Our starting design is an 81-residue minibinder that lays two helices across an acidic surface of its target, a DUF4259 domain-containing protein from Actinomycetes. Every structure here is computed, and whether a change helps or hurts binding is likewise a prediction that no measurement has confirmed.

The target: MGAWGVGPFENDGAMDFVADLRAGDFNLDGLAWAFEDEEYLEVDGGQMALALAEVAVAIRRNAPSPVSDLDLSAVAVHFTPENVAFIHAQVKRTLSDAEHSELYELWEETPDFEAWLTVSRRILQQLSPS

The starting binder: SEAEDKELKRIDRELSYRRIRNAKSRIFGDAKRRNAGSSGPEFKAALDAAFAEYVAVYREIQAERKKFRKMLKARKEAREQ

Co-folded model of the target and the binder:
């Protein structure tokens, strides 16, 4: 799955979109391809969902960026209420079960599953509608 | 058997992910080499085109995986009747 830790940015899927965020080229509609299968979310989609959620949480809480060299004020325009709700829904899918989320399935097979699930559920809770 | 299906699923996932990774490396590598001397806007346009090509390949591979998952689901349902 191209991951080296349980955090939302410790994987290849998250780091791919981070370059676009840093360059100012981010467009959530351009990432829709990763989420288009409504019955099964592939690994890349799950990784993107969690990474996007962590950025959204940092923006919502006016916290430091979760990644280096990322100006949250420059990207905040992309995290509209509609986009945040969409991201929240994709995180829910990611954390639902192994039948509907490939990322869940892969982590469930590892000794780090509970740590990953704890980190990821905290992100989901922090992104809940206010 | 259920054990055989779990192994087939693991193999399909590993082969598909390898194909996706290799396609990404090839598509972006080719684009970067062909455009090494290009201006910022021209280089960005080349990478945008490479990204579109990569997404098309990704979708094709994931469509194959979807057919495979449906086959495994049918096999499971047959065992449970």
């Amino acid at each position: 799955m191209g991951a080296w830790g349980v955090g939302p940015f410790e994987n290849d899927g998250a780091m791919d979109f981070v370059a676009d965020l840093r360059a100012g080229d981010f467009n959530l509609d351009g990432l829709a391809w990763a989420f288009e299968d409504e019955e099964y979310l592939e690994v890349d989609g799950g990784q993107m969902a969690l990474a996007l959620a962590e950025v959204a949480v940092a923006i919502r809480r006016n916290a430091p960026s979760p990644v280096s060299d990322l100006d949250l004020s420059a990207v905040a325009v992309h995290f509209t209420p509609e986009n945040v709700a969409f991201i929240h829904a994709q995180v829910k899918r990611t954390l639902s079960d192994a039948e509907h989320s490939e990322l869940y399935e892969l982590w469930e097979e590892t000794p780090d599953f509970e740590a990953w699930l704890t980190v990821s559920r905290r992100i989901l809770q922090q992104l809940s509608p206010s | 058997s259920e054990a055989e299906d779990k192994e087939l699923k693991r193999i399909d996932r590993e082969l598909s992910y390898r194909r996706i990774r290799n396609a990404k490396s090839r598509i972006f590598g080719d684009a970067k080499r062909r455009n090494a001397g290009s201006s910022g806007p021209e280089f960005k346009a080349a990478l945008d085109a490479a990204f579109a090509e990569y997404v098309a390949v990704y979708r094709e591979i994931q469509a194959e995986r979807k057919k495979f998952r449906k086959m495994l689901k049918a096999r499971k349902e047959a065992r449970e009747q």

On the binder's first helix, Lys9, Arg13 and Lys24 form salt bridges with the target's Glu105, Glu109 and Asp16, respectively. On its second, Phe51, Val55 and Tyr58 gather around the target's Trp33, while Lys44, Arg59, Arg65 and Arg69 pair with more acidic side chains.

## Step 1: R13K

We begin on the binder's first helix, where Arg13 pairs with the target's Glu109 and rests against its Glu102 and Leu106. R13K gives a worse predicted binder, with no reliable placement on the target. Lysine keeps the charge, so arginine's longer reach and broad, flat tip probably matter. We keep the starting design.

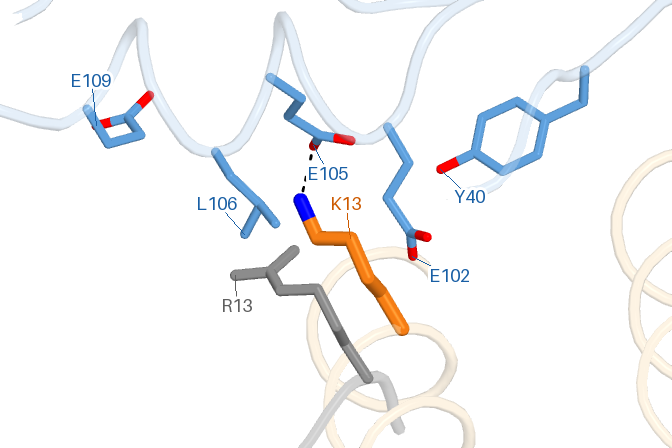
R13K near the target's Glu102, Leu106 and Glu109, with the old side chain gray, the new one orange and target residues blue. In every panel, a dashed line is a polar contact in that particular model; the text counts only contacts that most of the models share.

## Step 2: K44A

On the second helix, Lys44 forms a salt bridge with the target's Asp25. Incorporating K44A is predicted to leave affinity about the same. Alanine makes no lasting contact, while the binder's Tyr17 and Arg21 settle against the target's Asp12. The bridge seems dispensable, but with nothing gained overall, the change is dropped.

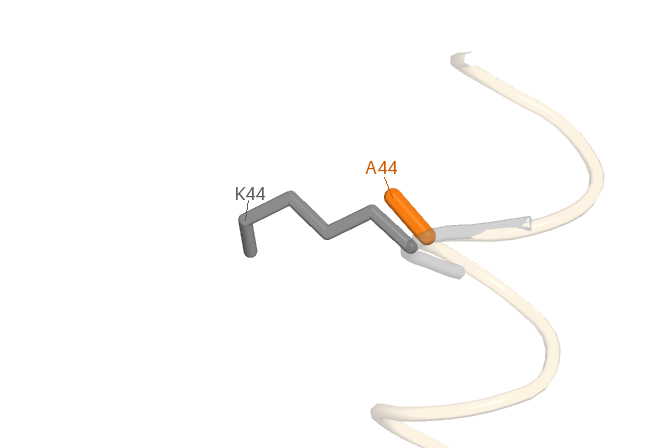
K44A, with the old binder laid onto the new pose and no target residue close enough to draw.

## Step 3: K24H, Y54R, R65H and K66H

Lys24 and Arg65 pair with the target's Asp16 and Glu102, while Tyr54 and Lys66 only graze its Asp44 and Asp37. The computed effect of K24H, Y54R, R65H and K66H on binding is negative, and the binding position becomes uncertain. Histidine is short and mostly uncharged, so lost charge pairing is a plausible cause, though we cannot single out one change.

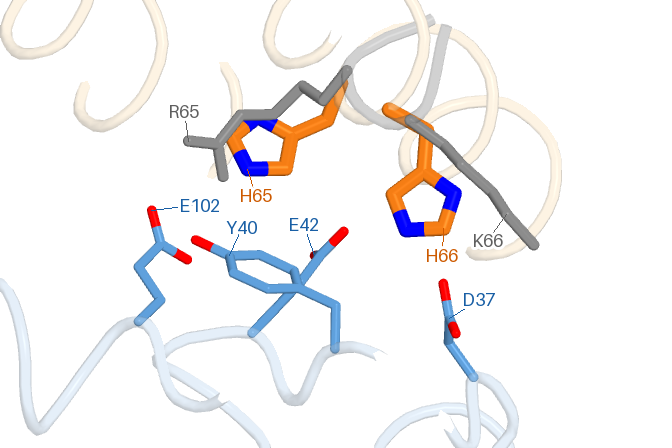
R65H and K66H near the target's Asp37, Glu42 and Glu102.

## Step 4: K66V

Now we change only Lys66, which brushes the target's Asp37. In the K66V variant, the modelled interaction is weakened, and no dependable pose emerges. So faint a contact hardly explains that. Perhaps the charge helps at a distance, or the branched valine suits the helix poorly.

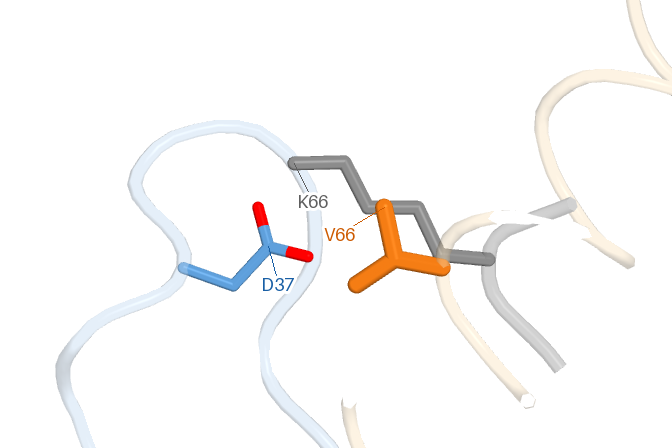
K66V beside the target's Asp37.

## Step 5: K9Y and R13N

Lys9 pairs with the target's Glu105, and one helical turn along, Arg13 reaches its Glu102, Leu106 and Glu109. Following K9Y and R13N, the binder is expected to bind less tightly. It has no clear placement, possibly because both changes remove positive charge facing a run of glutamates.

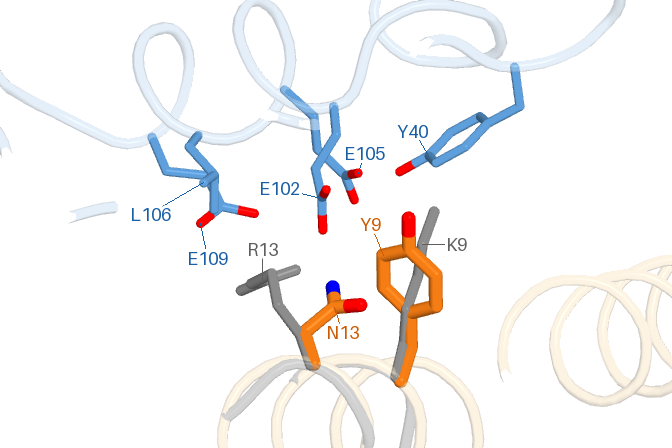
K9Y and R13N, laid onto the earlier design's pose, near the target's Glu102, Glu105, Leu106 and Glu109.

## Step 6: R65H and K66G

Back on the second helix, Arg65 pairs with the target's Glu102, and Lys66 skims its Asp37. R65H with K66G makes a worse predicted binder, without a trustworthy pose. Charge is lost and glycine tends to loosen helices, and either could be responsible.

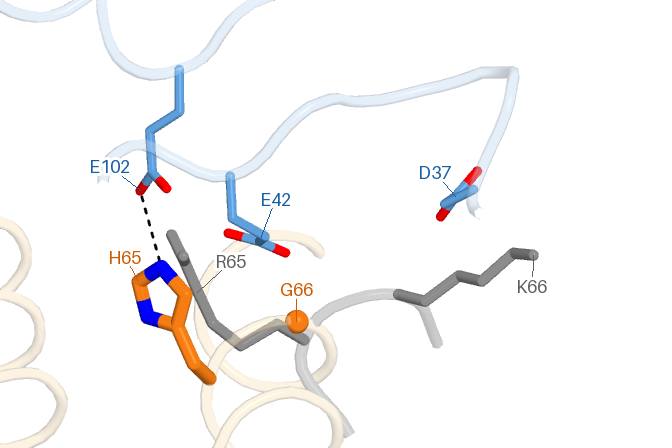
R65H and K66G near the target's Asp37, Glu42 and Glu102.

## Step 7: R13N, Y54S, Y58L and R65A

Arg13 and Arg65 bridge to the target's Glu109 and Glu102, Tyr58 leans on its Trp33, and Tyr54 grazes its Asp44. Incorporating R13N, Y54S, Y58L and R65A should reduce affinity, by the prediction. No convincing complex forms, perhaps because charges and aromatic surface disappear together. The starting design is still the best design so far.

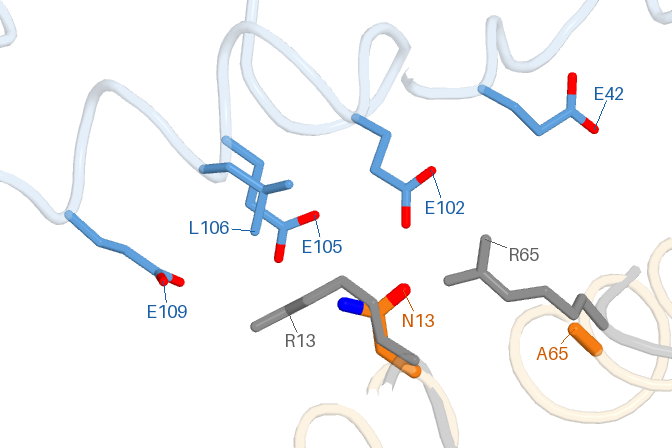
R13N and R65A, laid onto the earlier design's pose, near the target's Glu42, Glu102 and Glu109.

## Step 8: F51S, Y54F, K66R and R69K

Phe51 lies against the target's Trp33, Tyr54 and Lys66 brush its Asp44 and Asp37, and Arg69 pairs with Asp37 while resting on the target's Tyr40. The predicted effect of F51S, Y54F, K66R and R69K is roughly neutral.

This looks like an exchange of duties. Ser51 lets go of the target's Trp33, and Phe54 takes it up. Lys69 stays on the target's Tyr40, while Arg66 takes over the bridge to its Asp37. None of these changes is kept.

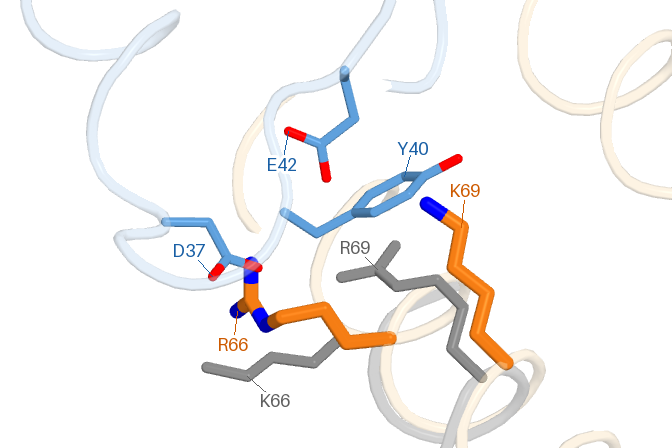
K66R and R69K near the target's Asp37, Tyr40 and Glu42.

## Step 9: F51K

Here only Phe51 changes, one of the binder residues touching the target's Trp33. In the F51K variant, the modelled interaction is greatly strengthened. Lys51 forms a salt bridge with the target's Asp20, and the binder's Tyr17 now meets the target's Met1 and Gly2 and hydrogen-bonds to its Asp12. With acidic groups within reach, a charge apparently serves better here than a ring. This becomes the best design so far.

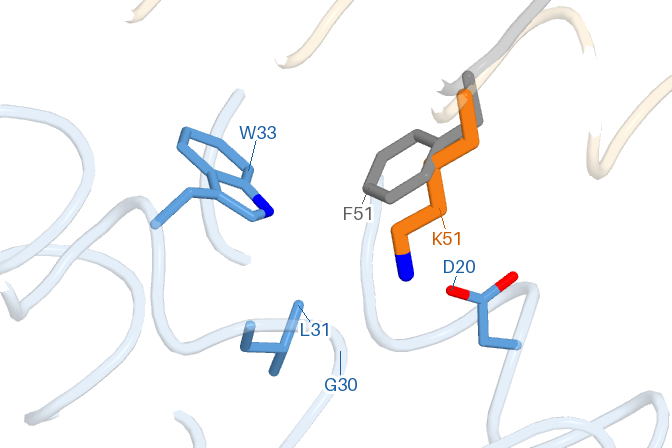
F51K near the target's Asp20, Gly30, Leu31 and Trp33.

## Step 10: K44Q and K51G

In this design, Lys44 only grazes the target's Asp25, and Lys51 pairs with its Asp20. Following K44Q and K51G, the binder is expected to hold less tightly. Gln44 still grazes the same aspartate, but Gly51 has no stable contact. The lost bridge is the likelier cause, perhaps along with a looser helix, so both lysines stay.

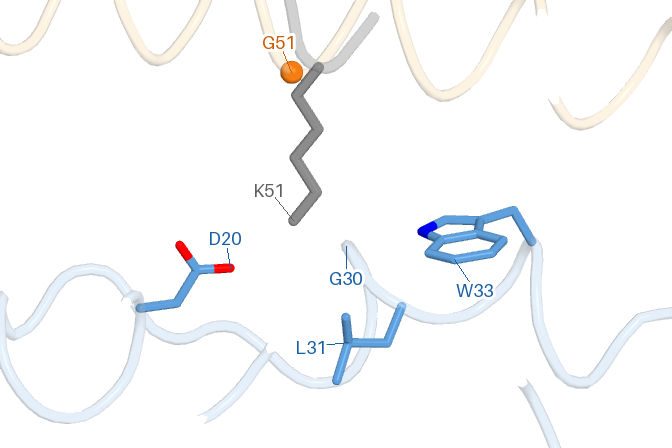
K51G near the target's Asp20, Gly30, Leu31 and Trp33.

## Step 11: Q62M

Gln62, on the second helix, lightly touches the target's Trp33, Glu36, Asp37 and Glu42. Q62M yields a worse predicted binder. Methionine does pack against Glu42, but the binder's Tyr17 and Tyr58 lose their hydrogen bonds to the target's Asp12 and Glu42. In this setting, those losses may outweigh the packing, and the change is set aside.

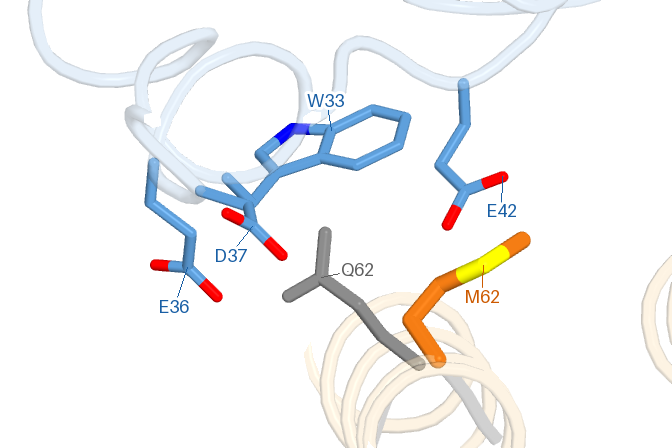
Q62M among the target's Trp33, Glu36, Asp37 and Glu42.

## Step 12: K24R and F68V

Lys24 lies against the target's Asp16 and pairs with it, whereas Phe68 has no regular partner on the target. Incorporating K24R and F68V is predicted to boost affinity. Arg24 keeps the bridge, Val68 stays clear of the target, and the binder's Tyr17 moves from the target's Gly2 and Asp12 to its Val43 and Glu102. Arginine's tip suits a carboxylate, but these contacts do not settle which change helps. Both go forward.

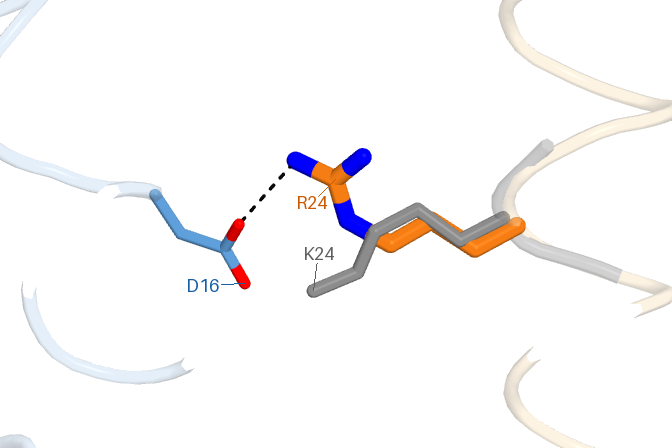
K24R beside the target's Asp16.

## Step 13: K9R, R13M, R24I and K73M

Lys9, Arg13, Arg24 and Lys73 pair with the target's Glu105, Glu109, Asp16 and Glu99, respectively, and Arg13 also touches its Leu106. The computed effect of K9R, R13M, R24I and K73M is strongly negative. Arg9 keeps its bridge and Met13 still reaches the leucine, but Ile24 and Met73 lose contact and the binder shifts. Nonpolar side chains probably cannot replace so much charge pairing, and we discard the set.

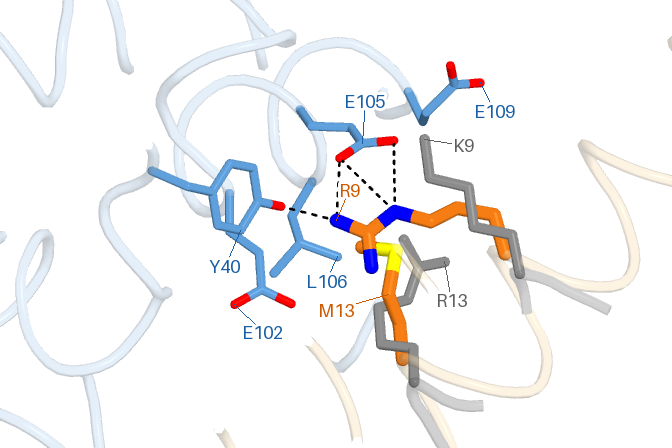
K9R and R13M near the target's Glu102, Glu105, Leu106 and Glu109.

## Step 14: K70E

Lys70, on the second helix, has no persistent contact with the target. In the K70E variant, the modelled interaction is essentially preserved. Glutamate makes no contact either, which probably explains why reversing the charge is tolerated. We keep the lysine.

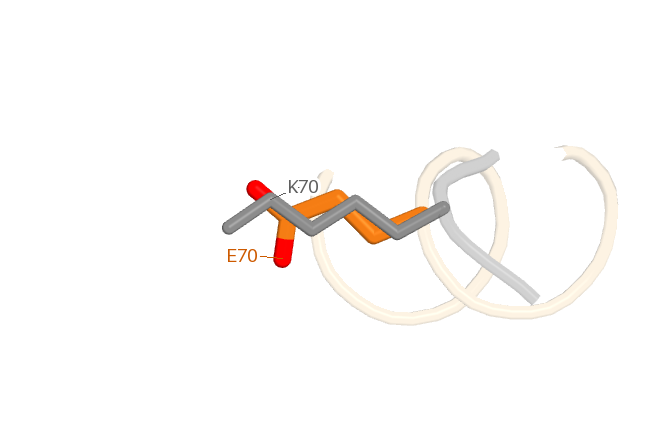
K70E, with no target residue close enough to draw.

## Step 15: P41A, Y54L, Y58H and Q62M

Pro41 has no stable target contact. Tyr54 and Tyr58 rest on the target's Trp33, Tyr58 also hydrogen-bonds to its Glu42, and Gln62 lies against that glutamate. Following P41A, Y54L, Y58H and Q62M, the binder is expected to bind more tightly.

Ala41 and Leu54 make no lasting contact, His58 stays on the target's Trp33, and Met62 now spans that tryptophan and Glu42. The binder's Tyr17 returns to the target's Gly2 and Asp12. Q62M alone hurt the prediction earlier, so smaller neighbors may let methionine fit, though no single change can take the credit. This is now the best design so far.

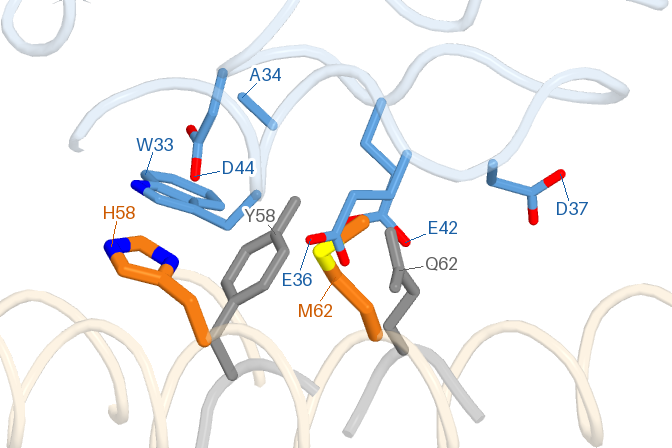
Y58H and Q62M near the target's Trp33, Glu42 and Asp44.

## Step 16: R65K and R69D

Arg65 now bridges the target's Glu42 and Glu102, while Arg69 pairs with its Asp37 and rests on its Tyr40. R65K with R69D gives a far worse predicted binder, with no credible pose. Lysine may span the glutamates less well, and the new aspartate would probably repel the target's Asp37. Neither change is kept.

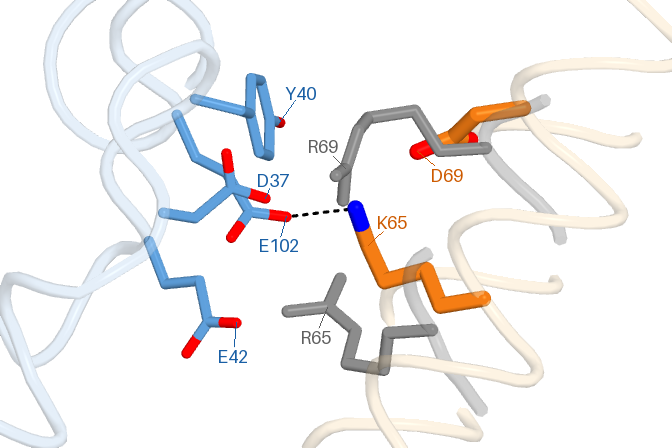
R65K and R69D near the target's Asp37, Tyr40, Glu42 and Glu102.

## Step 17: R65Y

Next we isolate Arg65, with its bridges to the target's Glu42 and Glu102. Incorporating R65Y is predicted to reduce affinity sharply. Tyrosine only brushes the target's Tyr40 and Glu102, and the binder moves, its Tyr17 and Arg21 leaving the target's Asp12. The arginine appears to anchor the whole pose, so it stays.

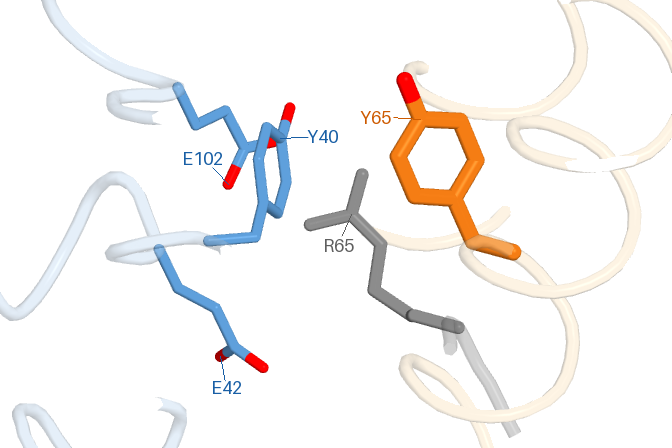
R65Y near the target's Tyr40, Glu42 and Glu102.

## Step 18: R69V

Arg69 pairs with the target's Asp37 and lies against its Tyr40. The modelled effect of R69V is strongly negative. Valine reaches neither, and the pose shifts. The binder's Lys66 settles against the target's Asp37, but unlike Arg66 in step 8, forms no salt bridge. This patch seems to need a long, positive side chain, and we keep the arginine.

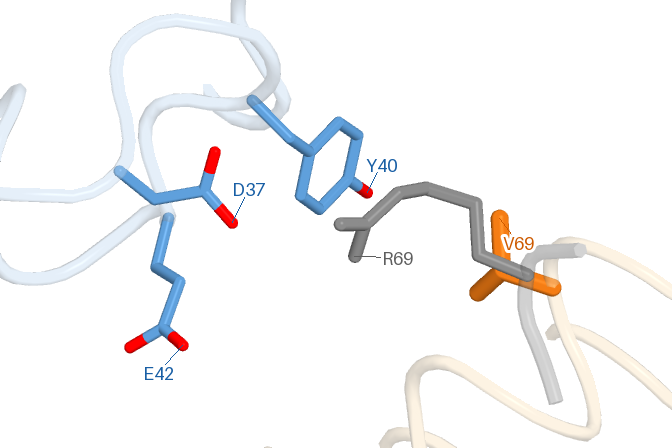
R69V near the target's Asp37, Tyr40 and Glu42.

## Step 19: H58W

His58 sits against the target's Trp33. In the H58W variant, the computed interaction is greatly weakened. The larger ring keeps that contact, adds the target's Ala34 and Glu42, and hydrogen-bonds to its Asp44. However, the binder's Met62 loses the target's Trp33, and Lys51 loses its bridge, which by now runs to the target's Asp25. The extra bulk probably disturbs its neighbors, so histidine stays.

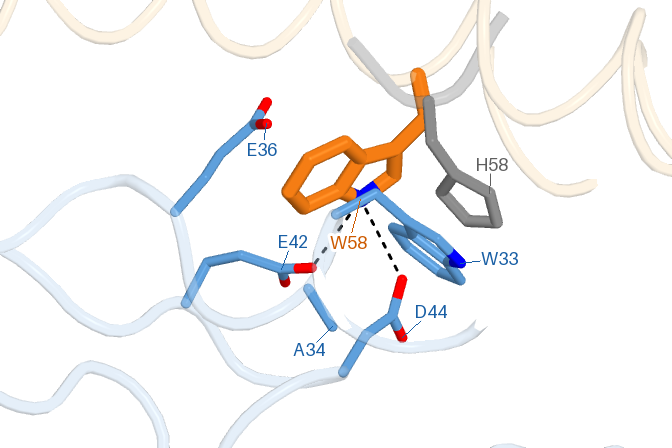
H58W near the target's Trp33, Ala34, Glu42 and Asp44.

## What this target wants

The best design overall comes from step 15. It carries K24R, P41A, F51K, Y54L, Y58H, Q62M and F68V, and is predicted to bind far better than the start, in a confidently modelled pose.

Its sequence: SEAEDKELKRIDRELSYRRIRNARSRIFGDAKRRNAGSSGAEFKAALDAAKAELVAVHREIMAERKKVRKMLKARKEAREQ

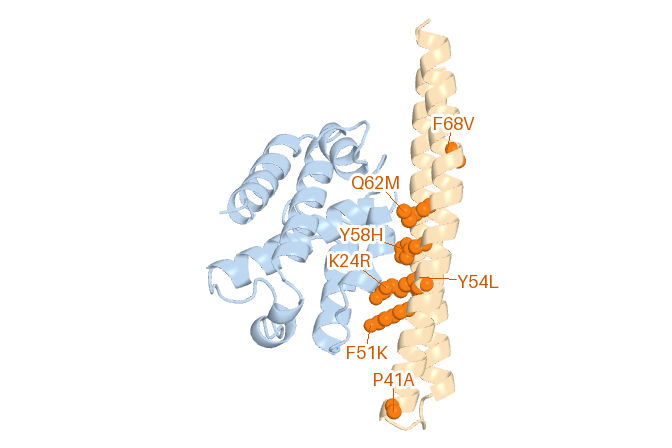
The whole final complex, with the target pale blue, the binder pale orange and the side chains that differ from the start as orange spheres.

The predictions favor long, positive side chains aimed at the target's acids. The clearest cases on the binder are Arg65 between the target's Glu42 and Glu102, Arg69 at its Asp37 and Tyr40, Lys51 near its Asp20 and Asp25, and Arg13 among its Glu102, Glu105 and Leu106, where even lysine falls short. The binder's Lys9, Arg24 and Lys66 add support, and its Tyr17, never changed, hydrogen-bonds to the target's Asp12.

Around the target's Trp33, the models favor moderately sized side chains that fit together: the binder's Val55, His58 and Met62, with Arg59 also reaching the target's Glu36. Binder positions 44 and 70 appear forgiving. The predictions argue against stripping or reversing charge at the anchoring positions, and against tryptophan at position 58, where extra contacts come at the expense of the surrounding fit.